# Substitutions in a minibinder against a *Chlamydia caviae* SIS domain

Target, the SIS domain of glutamine--fructose-6-phosphate aminotransferase [isomerizing]: ISEKFLNGFSIEDFDEISIVACGSSYHAGFLAKYIIESLVSIPVHVEVASEFRYRQAYIGKKTLAILISQSGETADTLAALKEFRRRQVACVLGICNVEESALATGVDHCLFLEAGIEIGVASTKAFTAQLLLLILLGLKLATLKQT

Starting binder, 94 residues: NEKELRKEAKKLMKKIKDKELRKAVVELIKETDKDDFRYIVELIEIVADKNSKELLRIIKFLKVVPKLNKYESPESISEQMKKQIKEEEEEESQ

Predicted structure:
Amino acid sequence: ISEKFLNGFSIEDFDEISIVACGSSYHAGFLAKYIIESLVSIPVHVEVASEFRYRQAYIGKKTLAILISQSGETADTLAALKEFRRRQVACVLGICNVEESALATGVDHCLFLEAGIEIGVASTKAFTAQLLLLILLGLKLATLKQT
Amino acid sequence: NEKELRKEAKKLMKKIKDKELRKAVVELIKETDKDDFRYIVELIEIVADKNSKELLRIIKFLKVVPKLNKYESPESISEQMKKQIKEEEEEESQ
């Protein structure tokens, strides 16, 4: 994880974390939620992108939004990006495998899985890497809070 | 470079004083794909700095999921862990 991302970043600037993803990425977010909440002491919401898109939930401006898409081209996840931008959330973070993807170029910061292009690779490897990265992010955010 | 990352990991692991935590980190390293190892080095750095038993639960969690994922879908794994978390929460609230 890039230290530049964290240098000007304070978890105290956020009232909540909102994770939105599809498929195995949603499950990575779901599992990570319970760990991250114990670390950062703010609520973490995890939603399936298709449900988030149509639920029309209120989203506060002090939200750290996290969008997870292996390809960076998942239509429902990109729709969530548009919605977070419309709501003017404080920060939108992407987790993705493809640097030139719509997601990676549309977020404020993007963390890349170093697995490269996953042609023929099962989603199970991406799921495990996404979970590891989310938990590492939670640990780093918690460390910044204690400083 | 994987060789440099492994050298840094060994150096950081010497700073982990809790034997149970150190053993858990060693096992996590064995279960982690080499492509993800740079994230493991960052995790070890945090563990060595804090030396907290609270991190043991997180390390064990990260070790188990890759093993289960060889045989089970992410959906099945998340459902199993969801039930386990709810059971723990109910016990603590009593």

The site is a mostly helical, hydrophobic surface. The binder's third helix lies along target Leu132, Leu136 and Leu139, its fourth covers target Ile35, Phe127, Thr128 and Leu131, and its fifth meets target His27, Phe30 and Tyr34. Target Glu3, Glu114 and Lys125 put charges around the rim.

Nothing here is measured in a laboratory: all structures and outcomes are computed predictions. Each trial modifies the template, meaning the best design so far, and substitutions always refer to the binder.

## Trial 1: Ser78Arg and Lys82Tyr

Next to the template, the Ser78Arg/Lys82Tyr variant is predicted to bind better. Both substitutions sit in the fifth helix. Arg78 keeps serine's hydrogen bond to target His27 and its contacts with target Phe30 and Leu31, and also lies against the histidine. Tyr82 reaches target Tyr34 as well as Phe30. Fuller coverage of this aromatic patch probably helps, though neither change is isolated. Both are carried forward.

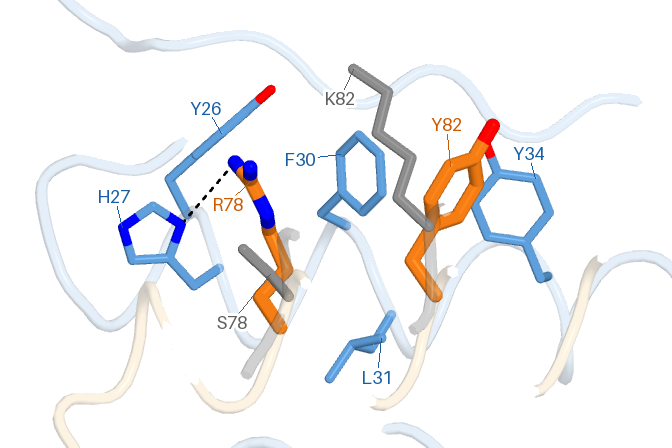
Ser78Arg and Lys82Tyr beside target His27, Phe30 and Tyr34, with old side chains gray, new ones orange and target residues blue. The close-ups each come from a single predicted structure, whose polar contacts are dashed; the discussion ignores those that don't recur across predictions.

## Trial 2: Asp33Lys and Arg78Ile

In the Asp33Lys/Arg78Ile variant, the binder's predicted hold is far weaker. No reliable bound arrangement emerges, so there are no new contacts to read. In the template, loop residue Asp33 pairs with target Lys125, which a lysine could repel. Isoleucine cannot supply Arg78's hydrogen bond to target His27. Either change could be responsible, and neither is kept.

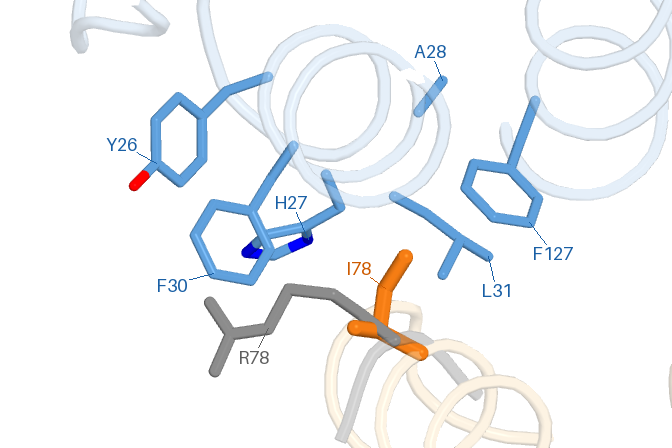
Arg78Ile near target His27, Phe30 and Leu31.

## Trial 3: Pro66Ile

With Pro66Ile, the binder is predicted to hold the target far more firmly. In the fourth helix, proline touches only target Thr128, whereas isoleucine also reaches target Leu132. The gain plausibly combines added hydrophobic contact with a steadier helix, since isoleucine provides the backbone NH that proline lacks. Nearby, binder Asp35 replaces Asp33 as the partner of target Lys125. This variant becomes the template.

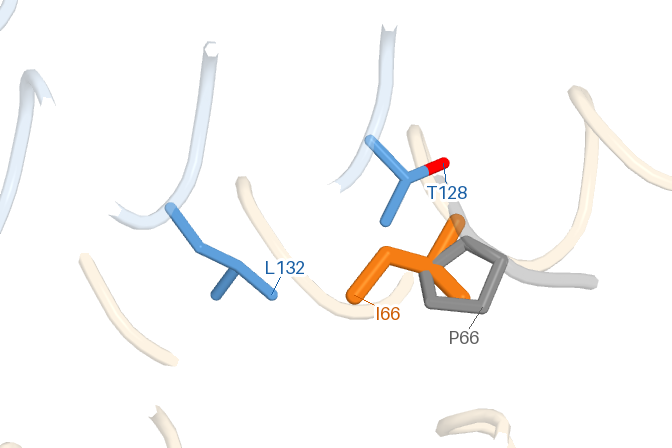
Pro66Ile beside target Thr128 and Leu132.

## Trial 4: Val65Phe and Glu75Ser

Introducing Val65Phe and Glu75Ser lowers the predicted affinity. Phe65 retains valine's contacts with target Leu31, Phe127 and Leu131 and adds Thr128, while Ser75 touches target His27 as glutamate does. However, binder Leu62, Ile66 and Asn69 each lose a contact, suggesting that the ring crowds its fourth-helix neighbors. A role for Ser75 cannot be excluded. The template stands.

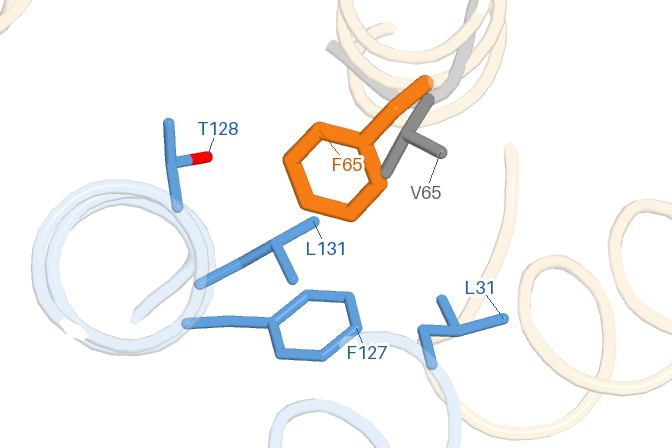
Val65Phe among target Leu31, Phe127, Thr128 and Leu131.

## Trial 5: Glu42Asp

The Glu42Asp variant has a predicted affinity about level with the template's. The shorter acid in the third helix still touches target Leu136 and hydrogen-bonds to the backbone of target Ile1, so the extra length seems unnecessary. Glu42 stays.

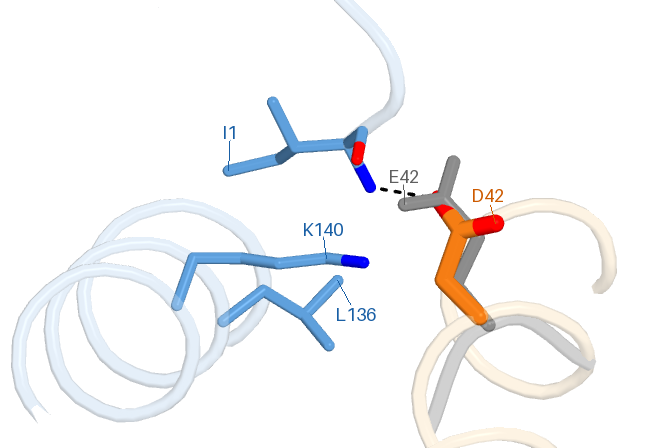
Glu42Asp near target Ile1, Leu136 and Lys140.

## Trial 6: Glu89Val

Glu89Val appears to have little effect on modelled binding. Neither side chain makes a lasting target contact from this spot in the fifth helix, leaving valine no target surface to bury. It is not adopted.

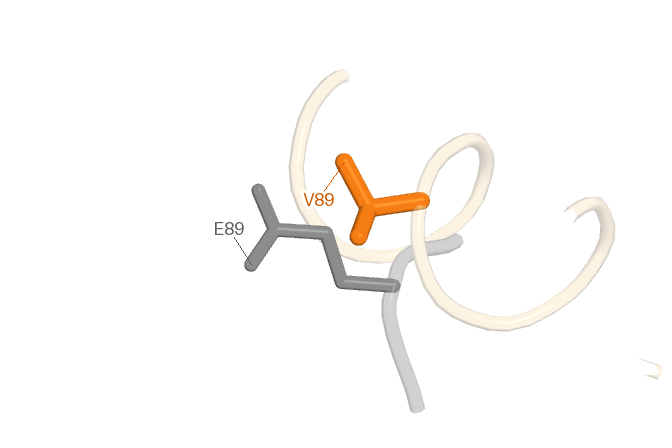
Glu89Val, with no target residue close enough to be drawn.

## Trial 7: Asp36Val and Tyr82Leu

Next to the template, the Asp36Val/Tyr82Leu variant is expected to bind about equally well. Val36, in the third helix, adds target Ala129 to the existing Leu132 contact. Leu82 spans target Phe30 and Tyr34 just as tyrosine does, suggesting that an aromatic ring is optional there. Neither is retained.

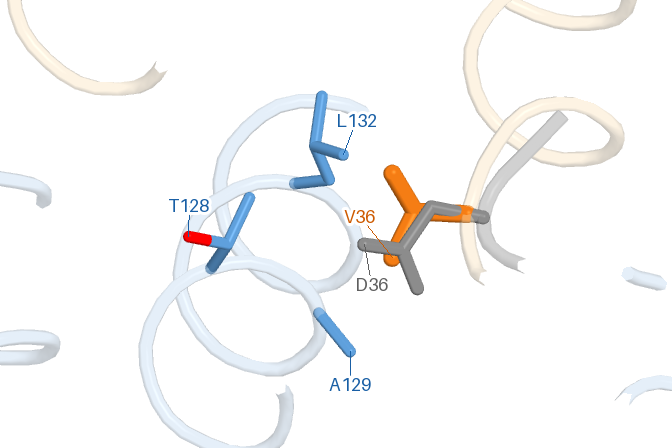
Asp36Val beside target Thr128, Ala129 and Leu132.

## Trial 8: Ile46Val and Glu75Ile

In the Ile46Val/Glu75Ile variant, the computed hold on the target is essentially unchanged. Val46 still reaches target Leu139 from the third helix, and Ile75 still meets target His27 from the fifth. The smaller branched residue seems sufficient at 46, and the charge dispensable at 75. The template is kept.

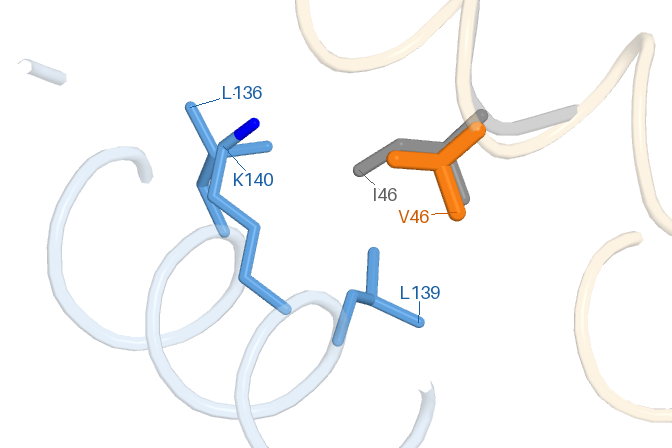
Ile46Val near target Leu136, Leu139 and Lys140.

## Trial 9: Ile46Leu and Tyr82Arg

With Ile46Leu and Tyr82Arg, the binder is predicted to hold the target less firmly. Leu46 keeps target Leu139 and adds Lys140. Arg82 keeps target Phe30 but loses Tyr34, which both tyrosine and leucine reach. Uncovering that ring is a plausible cause, although Leu46 may contribute. Both are dropped.

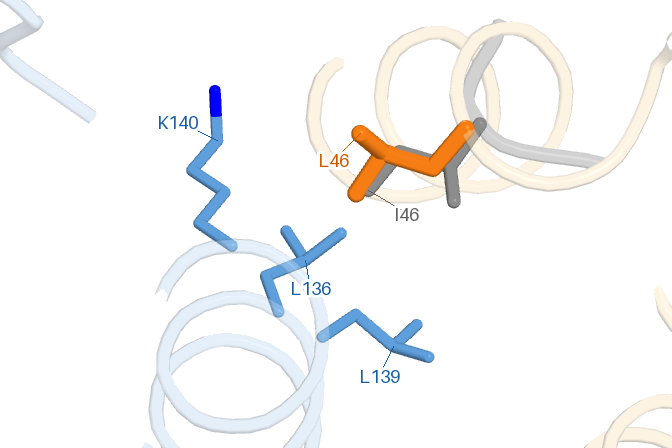
Ile46Leu near target Leu139 and Lys140.

## Trial 10: Phe61Met and Val65Phe

Introducing Phe61Met and Val65Phe sharply lowers the predicted affinity. Met61 retains target Ile35 but gives up Leu31. One helical turn away, Phe65 gains target Ile35 and loses Phe127. Binder Arg78 also loses target His27, and Tyr82 loses target Phe30, so reshaping this hydrophobic center seems to unsettle the fifth helix. Phe65 has now featured in two setbacks, though never alone. The template stands.

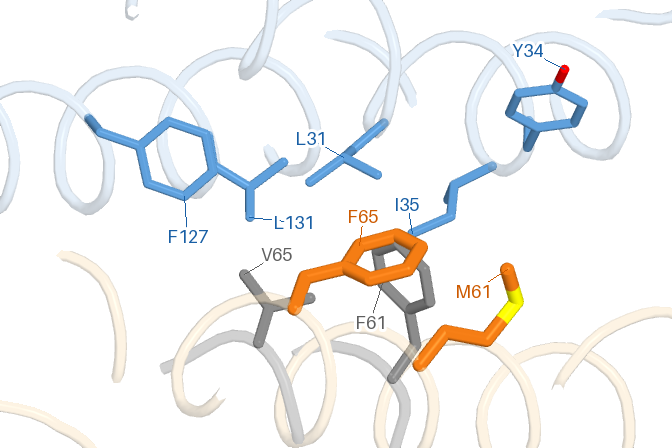
Phe61Met and Val65Phe against target Leu31, Ile35, Phe127 and Leu131.

## Trial 11: Glu54Tyr

For Glu54Tyr, predicted affinity roughly matches the template's. Glutamate only grazes target Ser38 and Leu39 from the fourth helix, while tyrosine rests against Leu39. That added contact at the edge of the site brings no evident benefit, and Glu54 stays.

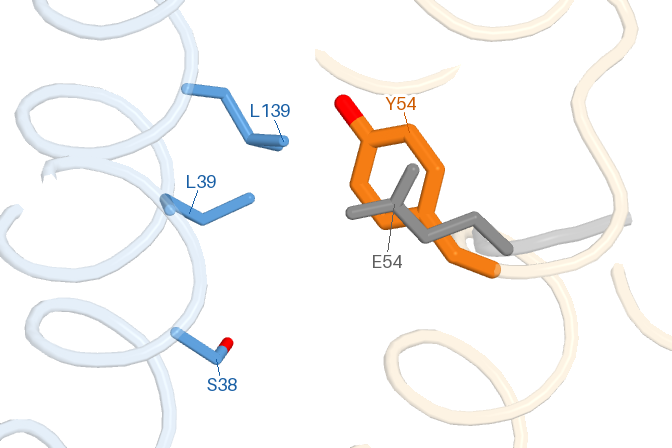
Glu54Tyr beside target Ser38 and Leu39.

## Trial 12: Tyr39Arg and Glu54Lys

Together, Tyr39Arg and Glu54Lys appear to improve modelled binding. Binder Tyr39, in the third helix, contacts target Ala129, Leu132 and Leu136. Arginine lies along target Leu132, Leu133 and Leu136, forms salt bridges with target Glu3 and Glu114, and hydrogen-bonds to the backbone of target Phe112. Its long stem and charged tip suit a hydrophobic surface bordered by acids. Lys54 touches target Leu39 and hydrogen-bonds to the backbone of target Ser38. The credit cannot be divided, and both enter the template.

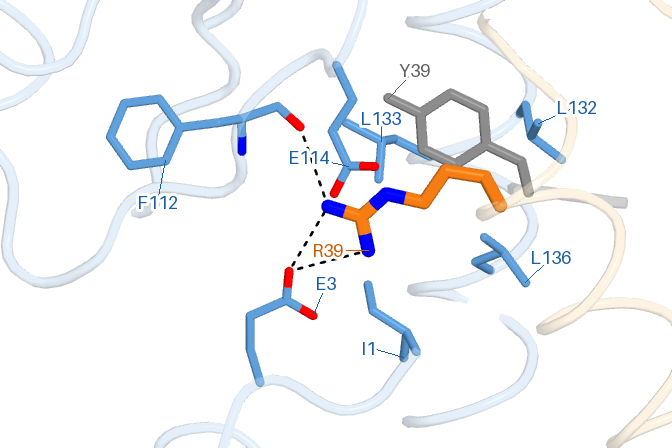
Tyr39Arg among target Glu3, Phe112, Glu114, Leu132 and Leu136.

## Trial 13: Ile40Leu and Pro74Ser

Next to the template, the Ile40Leu/Pro74Ser variant is predicted to bind about as well. Leu40 draws away from target Leu132, but binder Leu43 picks up that contact, perhaps compensating. Ser74, in the fifth helix, preserves proline's contacts with target Ser24, His27 and Phe127. Neither is carried forward.

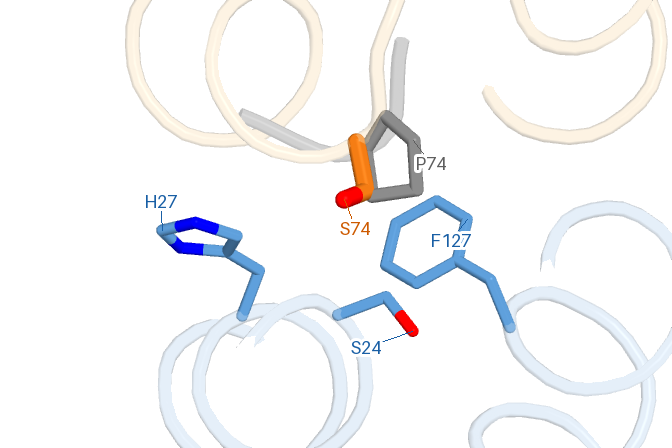
Pro74Ser beside target Ser24, His27 and Phe127.

## Trial 14: Leu62Phe

In the Leu62Phe variant, the expected hold is about the same. The ring adds target Leu132 to leucine's contacts with Leu131 and Ile135, while binder Ile66 loses target Thr128 and Asn69 loses target Phe127. These shifts along the fourth helix may cancel out. Leu62 stays.

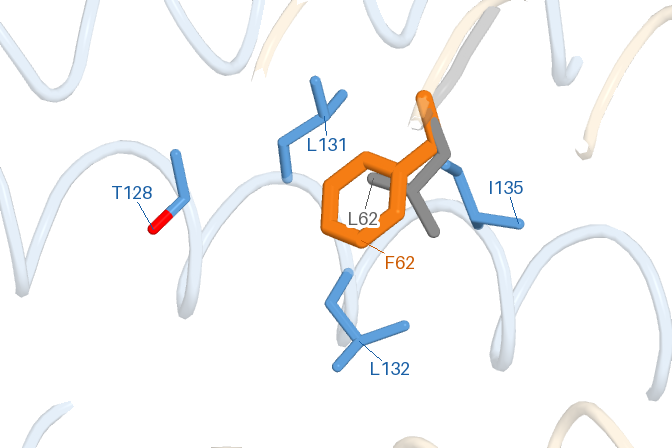
Leu62Phe against target Leu131, Leu132 and Ile135.

## Trial 15: Glu42Arg

With Glu42Arg, the binder is predicted to hold the target about as firmly. Position 42 touches target Leu136 with either charge. Neighboring binder Arg39 loses both salt bridges and moves its backbone hydrogen bond from target Phe112 to Leu113, while binder Asp36 gains a hydrogen bond to target Thr128. Those salt bridges therefore seem replaceable. The template is unchanged.

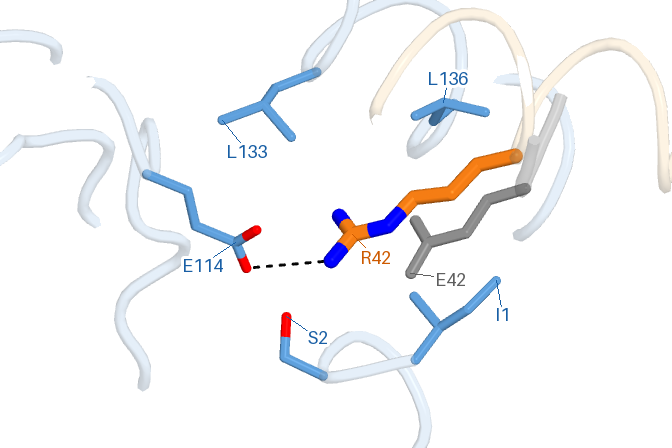
Glu42Arg near target Ile1, Glu114 and Leu136.

## Trial 16: Arg39Tyr and Ile66Pro

Introducing Arg39Tyr and Ile66Pro, which restores two starting residues, greatly lowers the predicted affinity. Tyr39 keeps the leucine contacts and the hydrogen bond to target Phe112, but cannot form salt bridges. Pro66 only skims target Thr128. Given the large effect of Pro66Ile alone, proline probably explains much of the loss. Both reversions are discarded.

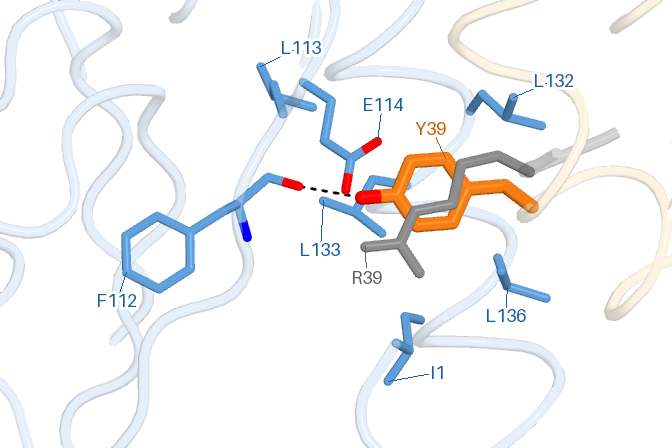
Arg39Tyr near target Phe112, Glu114, Leu132 and Leu136.

## Trial 17: Leu43Glu and Ile77Asn

For Leu43Glu with Ile77Asn, predicted affinity falls far below the template's. The binder also settles in a different orientation. Position 43, in the third helix, trades target Leu136 for Leu132, and position 77, in the fifth, loses target Phe127 with no steady replacement. Polar groups are probably costly against these hydrophobic partners, though the two effects cannot be separated. Neither is kept.

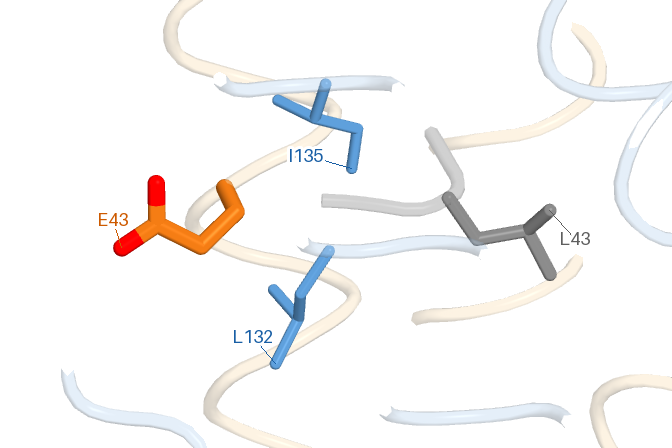
Leu43Glu near target Leu132 and Ile135, with the old binder superimposed on the new pose.

## Trial 18: Ile40Val and Asn69Ala

Ile40Val with Asn69Ala appears to leave modelled binding about the same. Val40 hardly reaches target Leu132. Ala69, in the fourth helix, loses asparagine's hydrogen bond to the backbone of target Thr124 and most of its contact with target Thr124, Phe127 and Thr128. The contacts do not explain why these losses cost so little. The template stands.

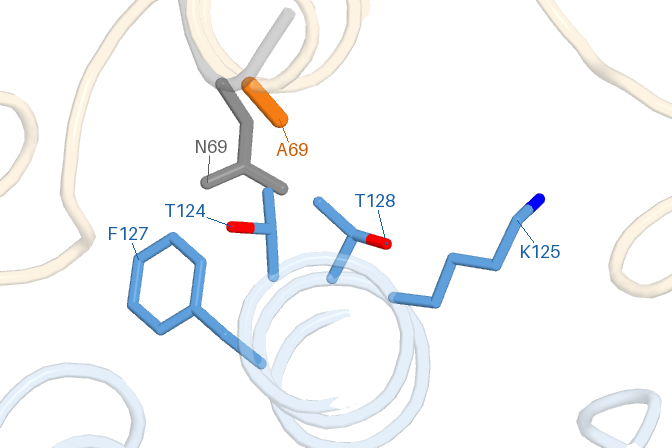
Asn69Ala near target Thr124, Lys125, Phe127 and Thr128.

## The best design

The trial 12 variant is the best overall, and is predicted to bind far better than the starting design. It carries Tyr39Arg, Glu54Lys, Pro66Ile, Ser78Arg and Lys82Tyr.

Final binder: NEKELRKEAKKLMKKIKDKELRKAVVELIKETDKDDFRRIVELIEIVADKNSKKLLRIIKFLKVVIKLNKYESPESIREQMYKQIKEEEEEESQ

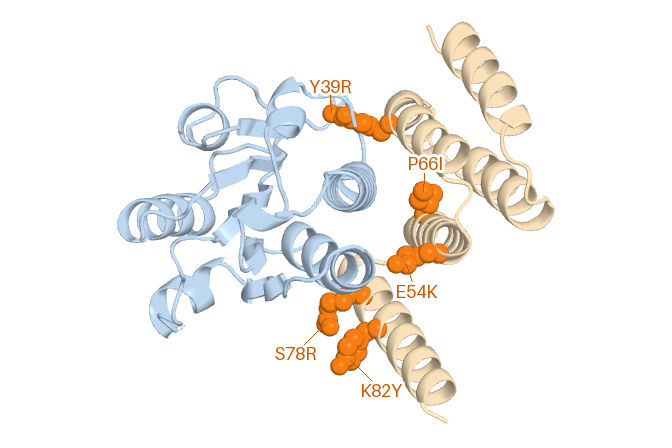
The final complex, with the target pale blue, the binder pale orange and side chains that differ from the start as orange spheres.

## What this target wants

The predictions favor a well-fitted hydrophobic center. The clearest preference is isoleucine over proline at binder position 66, beside target Thr128. They also support keeping binder Phe61 and Val65 on target Leu31, Ile35 and Phe127, Leu43 against target Leu136, and Ile77 against target Phe127, though this evidence comes from paired substitutions.

Around that center, they favor Arg78 against target His27 and tyrosine or leucine at 82 to span target Phe30 and Tyr34. Binder Arg39 and Lys54 are favored as a pair, reaching the target's acidic rim and exposed backbone, while binder Asp33 and Asp35 complement target Lys125. Binder positions 36, 40, 42, 62, 69, 74 and 89 accept the alternatives tried without a predicted gain.

The predictions argue against proline at 66 and, less conclusively, against a bulky ring at 65, polar residues at 43 and 77, arginine at 82, and Lys33 combined with Ile78. An added contact is no guarantee of better predicted binding, especially when it displaces those of its neighbors.